Designing a minibinder against Alba

The binder covered a largely nonpolar helical face of Alba, a DNA/RNA-binding protein from Sulfolobus acidocaldarius, along with a neighbouring strand and a lysine-bearing loop. All structures and outcomes described here were computed, and none was measured at the bench.

Target sequence: MSSGATPSNVVLVGKKPVMNYVLAALTLLNQGVSEITIKARGRAISKAVDTVEIVRNRFLPDKIEVKEIRIGSQVVTSQDGRQSRVSTIEIGIRKKA

Starting binder, 63 residues: QNPLVEYLMDENEDDDGEYDLSIYEGMKKLIRKLMRKFKHNPEIMRTLRQILRLVKIMERLAQ

Predicted structure:
Amino acid sequence: MSSGATPSNVVLVGKKPVMNYVLAALTLLNQGVSEITIKARGRAISKAVDTVEIVRNRFLPDKIEVKEIRIGSQVVTSQDGRQSRVSTIEIGIRKKA
Amino acid sequence: QNPLVEYLMDENEDDDGEYDLSIYEGMKKLIRKLMRKFKHNPEIMRTLRQILRLVKIMERLAQ
């Protein structure tokens, strides 16, 4: 359904410190969401991987599995109308049974 | 819509790109900052307390 922006089981990784996104993921998982997707593009991709690894290895060891990893790219348009292509990642994680 | 999650993802904050060398100390600092900011919101405070307890447990196990 829809929020018009970010679905409730997605953490969109951006320019904030990595701990913000780790806490966002932990918050969703604490609230009963069993599957979440960590998304990022461009230079934020490394931070998205860091987010997943910190959650999985440092906060919830043996409780989280990486369900899938999808990479791609998309065209983005700057404020002056110029277009460029930026890499993307989507990392699906879920609670183990 | 989780308002804590939305606040944490909002791009209108300063971002120096660094995080604490101690993962657990960094997370505790973030949680305590948010507890002061949201002290009048019982639902967010309950969530923050639950996560802080997890962080402290994981910190002890890592030593």

The target helix running from M19 to Q31 formed the middle of the site, with R58 and F59 on one side and K15, K16 and P17 on another. The binder laid three helices over this surface, and the acidic loop after its first helix passed beside the lysines.

1. The first round combined Y24I in the binder's second helix with L54V in its third. Y24 had rested against target R58 and F59 and hydrogen-bonded to the R58 backbone, while L54 had only grazed target L26, F59 and L60. The variant ranked worse than the starting design, which remained the incumbent. No reliable bound structure was predicted. Losing the tyrosine's ring and hydroxyl was a plausible cause, although the two replacements were not separated.

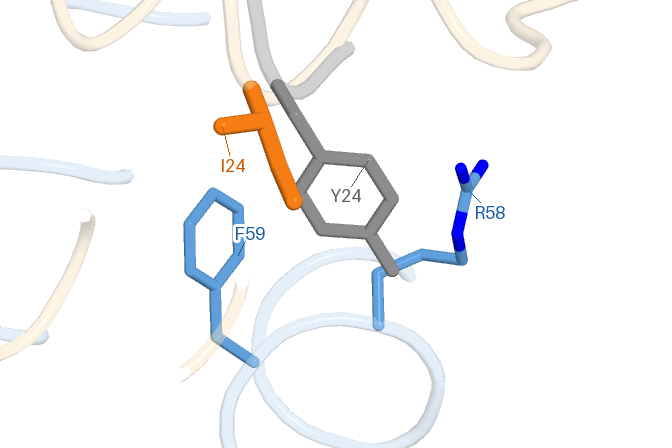
Y24I is shown beside target R58 and F59, with the old side chain gray, the new one orange and target residues blue. In every panel, a dashed line is a polar contact in that particular model; a bond that most other predictions lack is treated as absent in the text.

2. D10N and E11P altered the start of the binder's acidic loop. D10 had made a backbone hydrogen bond to target K16, and E11 had touched target G14 and bonded to the K15 backbone. Computed binding went up, and this variant became the incumbent. Neither new residue held a steady target contact, the binder shifted, and its V5 left target A24, T27 and L28. These contacts did not explain the gain, though proline may have helped by restricting the loop's motion.

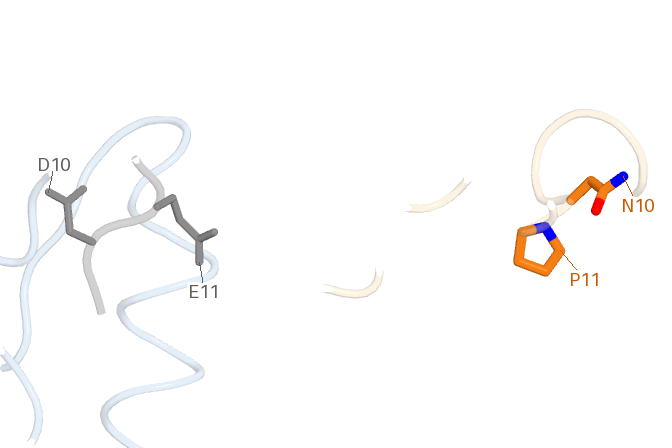
D10N and E11P are shown with the old binder laid onto the new pose and no target residue near enough to draw.

3. Next came L21P in the loop and M27A in the second helix. Binder L21 had merely brushed target R58, whereas M27 had nestled among target M19, V22, L23 and F59. The pair ranked worse and was dropped. The binder could not be placed with confidence, perhaps because alanine was too short to fill that hydrophobic patch; the proline may also have contributed.

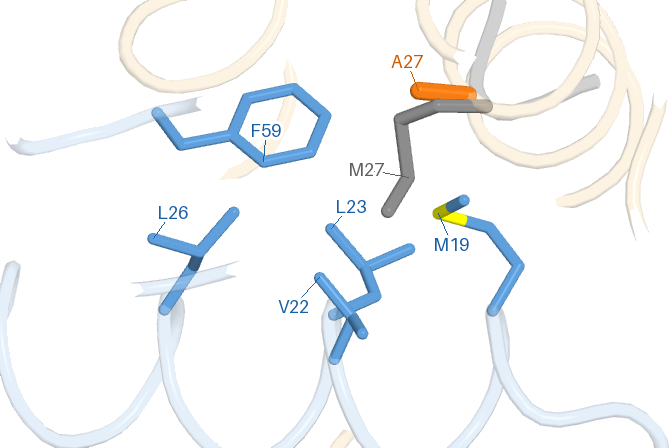
M27A is shown with target M19, V22, L23, L26 and F59.

4. This round joined M27A to the loop replacements E13A and D20Y. In the incumbent, M27 occupied the same hydrophobic patch, E13 had no steady partner, and D20 lay at the edge of target R58. Computed binding went down slightly, so the incumbent stayed. A27 reached only target F59, and A13 remained unengaged. Binder Y20 and Y19 gained backbone hydrogen bonds to target R58, and Y19 also bonded to target D50, which may have partly offset the lost packing.

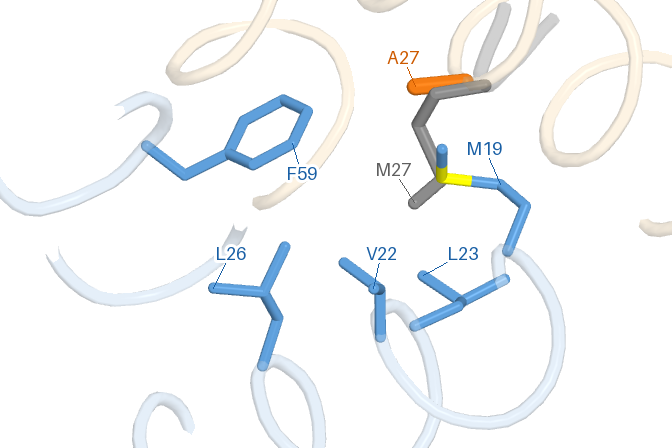
Target M19, V22, L23, L26 and F59 surround the site of M27A.

5. Q1P, at a binder terminus with no steady target contact, was paired with M27A, again removing the methionine from target M19, V22, L23 and F59. The result ranked worse and was not kept. Its bound arrangement was uncertain. All three variants carrying A27 had fallen behind, suggesting a need for a long nonpolar side chain here, although M27A was never tested alone.

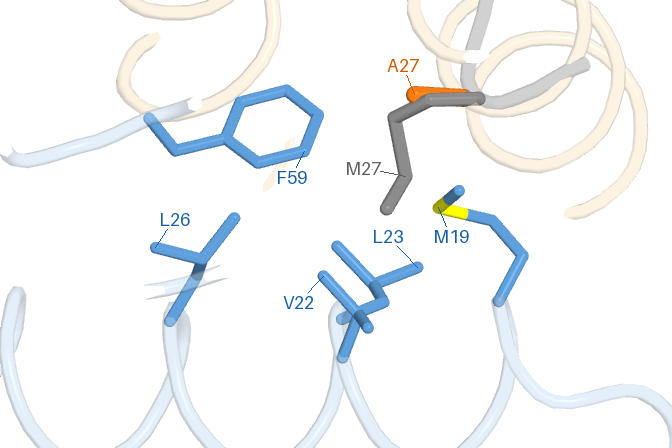
The M27A replacement is drawn against target M19, V22, L23, L26 and F59.

6. I23P replaced an isoleucine early in the binder's second helix that had touched target M19 and I54. The ranking was essentially unchanged, and the incumbent was retained. P23 met target F59 in a shifted pose, and binder Q1 gained contacts with target T6 and P7. Proline is often tolerated in a helix's first turn, and the contacts gained may have balanced those lost.

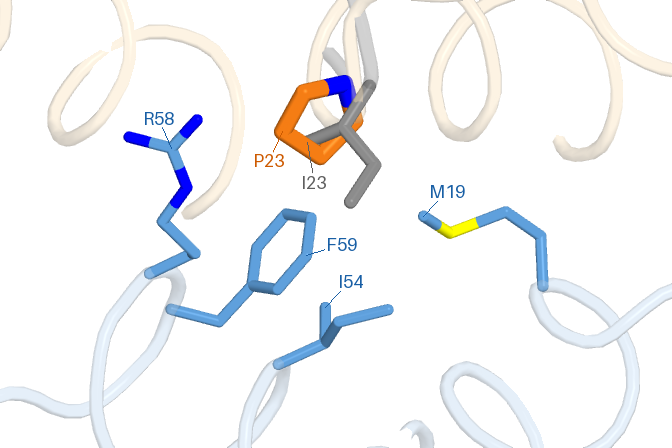
I23P is shown near target M19, I54, R58 and F59.

7. Y24D, made alone, removed the binder ring that lay against target R58 and F59, along with its hydrogen bond to the R58 backbone. Computed binding went down, and the tyrosine stayed. No dependable pose emerged. Although aspartate can pair with arginine, its charge apparently could not substitute for tyrosine's reach and aromatic surface.

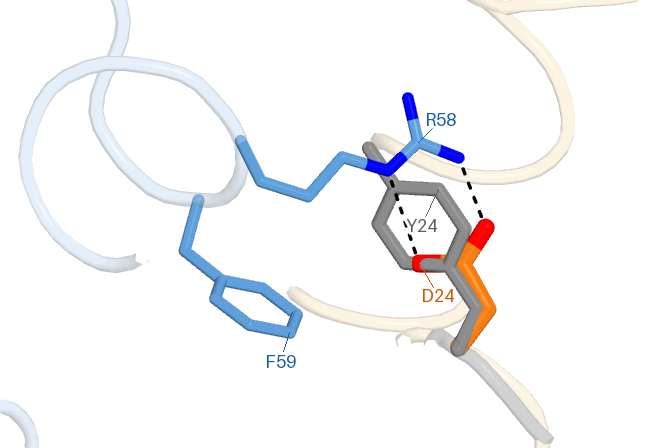
Y24D is shown beside target R58 and F59.

8. In the third helix, V55L enlarged a binder side chain that had leaned on target F59. This design ranked worse and was set aside. With no trustworthy pose to inspect, one could only suppose that the longer leucine crowded the packing around F59.

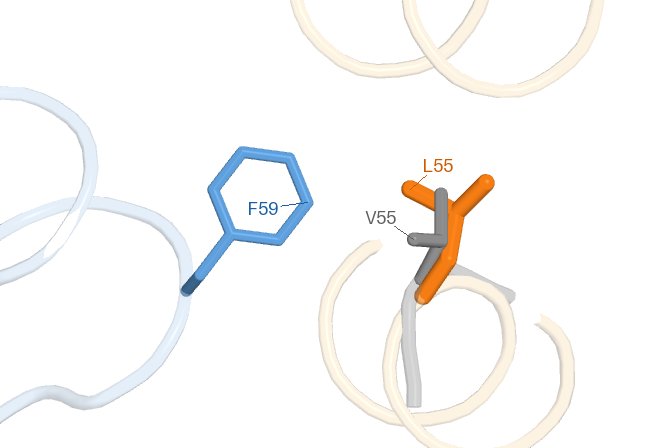
V55L is drawn next to target F59.

9. D20Y, I23P and V55A were then made together. Binder D20 had skimmed target R58, I23 had contacted M19 and I54, and V55 had contacted F59. Computed binding rose sharply, and all three entered the incumbent. P23 sat against target M19 and R58, while Y20 and A55 made only glancing contact with M19 and F59, respectively. A smaller residue at position 55 may have let the helices settle around F59, consistent with the leucine result. Still, I23P alone had been neutral, and no single replacement could be credited.

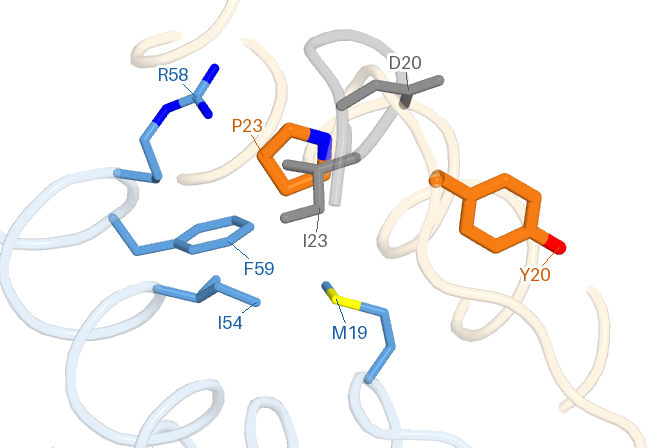
I23P and D20Y are shown with target M19, I54, R58 and F59.

10. E13S shortened a binder loop residue that by now lightly touched target K16. The variant ranked better and became the incumbent. S13 hydrogen-bonded to K16 through both backbone and side chain, and binder D16 gained a salt bridge to K16 and packing against target P17. The small hydroxyl side chain probably let the loop fit more closely around the lysine.

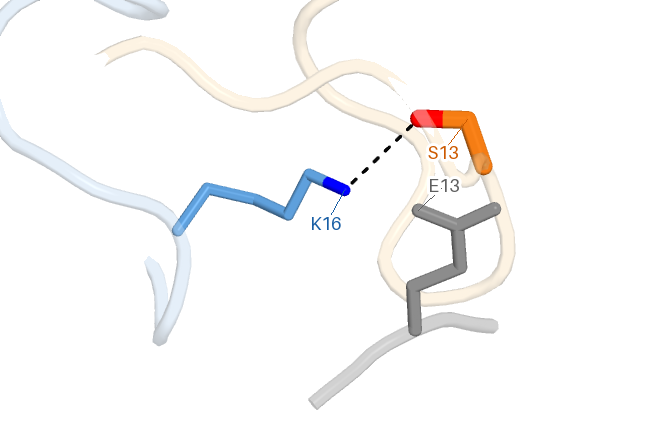
E13S is shown beside target K16, with the old binder laid onto the new pose.

11. M9Q changed a residue of the binder's first helix that had lain against target V11, L12 and Y21. Computed binding fell, so methionine was kept. Q9 instead hydrogen-bonded to target T6 and the L12 backbone. New backbone bonds formed to target K15 and K16, but binder S13 lost its backbone bond and D16 its salt bridge and P17 contact. The polar contacts seemingly did not repay the lost hydrophobic packing and disturbed loop.

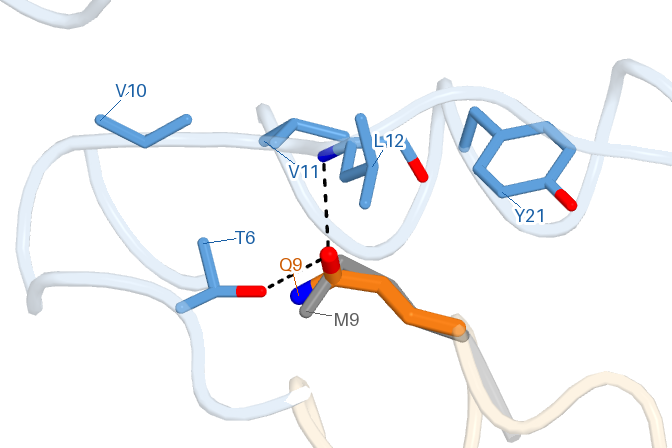
M9Q is shown among target T6, V10, V11, L12 and Y21.

12. P11D put an acid in place of the binder loop proline, which had just reached target K16. It ranked worse, leaving the incumbent in place. D11 only skirted target K15 and K16. Binder N12, D14 and D15 picked up contacts with those lysines, but S13 lost both bonds to K16 and M9 lost target L12. Proline's value therefore probably lay in shaping the loop.

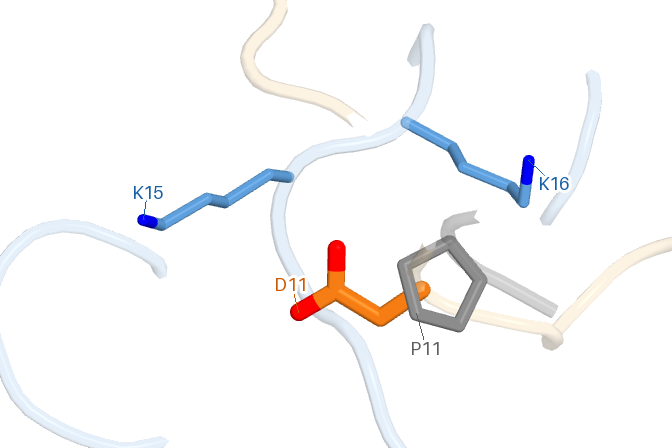
P11D is drawn with target K15 and K16.

13. D16Y replaced the binder aspartate that had rested on target K16 and P17 and formed a salt bridge with the lysine. Computed binding declined, and the replacement was not carried forward. Y16 touched the same two residues without the charge pair. Although binder D15 took over a salt bridge to K16, S13 lost its backbone bond and L8 its packing on target N20, suggesting that the exact position of the acid mattered.

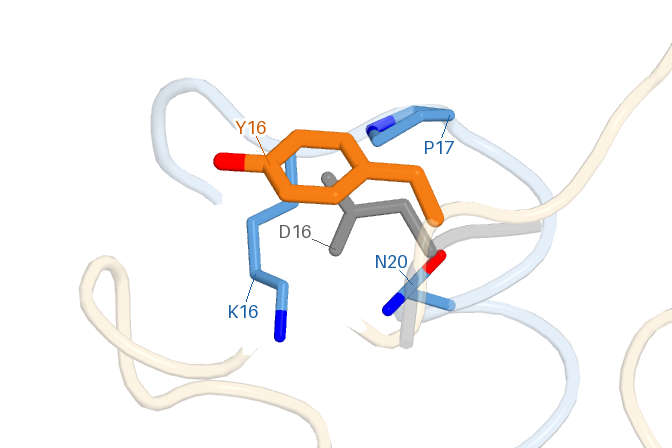
D16Y is shown near target K16, P17 and N20.

14. Y24Q was combined with L48Y and M58W in the third helix. Binder Y24 had engaged target R58 and F59, L48 had scarcely reached L23, and M58 had covered F59 and P61. The variant ranked far worse and was discarded. It yielded no credible pose. Removing Y24 fitted the earlier losses at that position, but the two bulky aromatics may have added to the cost.

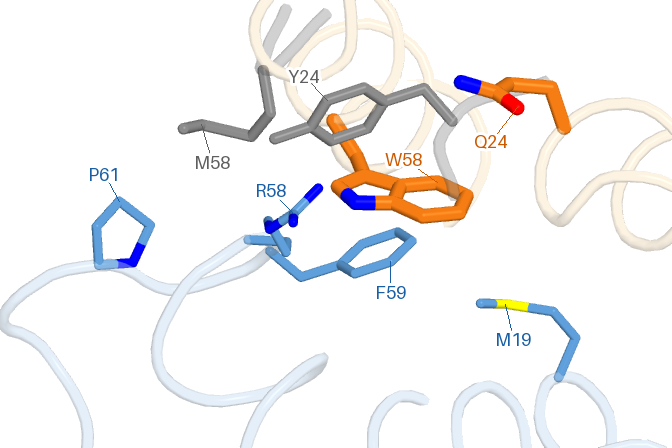
M58W and Y24Q are shown with target M19, R58, F59 and P61.

The best design overall was the incumbent from round 10, carrying D10N, E11P, E13S, D20Y, I23P and V55A. It ranked far better than the start, and its interface was predicted with confidence.

Final binder: QNPLVEYLMNPNSDDDGEYYLSPYEGMKKLIRKLMRKFKHNPEIMRTLRQILRLAKIMERLAQ

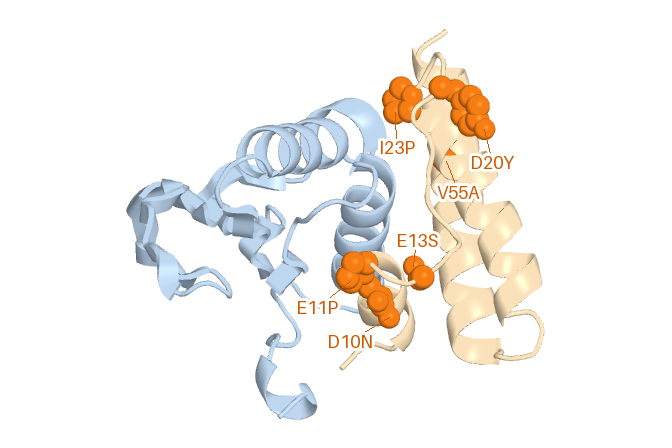
The whole final complex is shown with the target pale blue, the binder pale orange and side chains that differ from the start as orange spheres.

Against Alba, the predictions favored a broad nonpolar contact. Binder V5, L8, L30, I31 and I51 covered the central target helix, M9 reached target V11, L12 and Y21, and the long side chain of M27 spanned target M19, V22, L23 and F59. Around target R58 and F59, they favored tyrosine at binder position 24, supported by L54 and M58, and the combination of Y20, P23 and a small A55. At target K16, they favored a loop with proline at 11, a small hydrogen-bonding serine at 13 and aspartate at 16. The changes to avoid, on this computed evidence, were replacing Y24, trimming M27, making position 9 polar, enlarging position 55 to leucine, and giving up the loop's P11 or the charge of D16.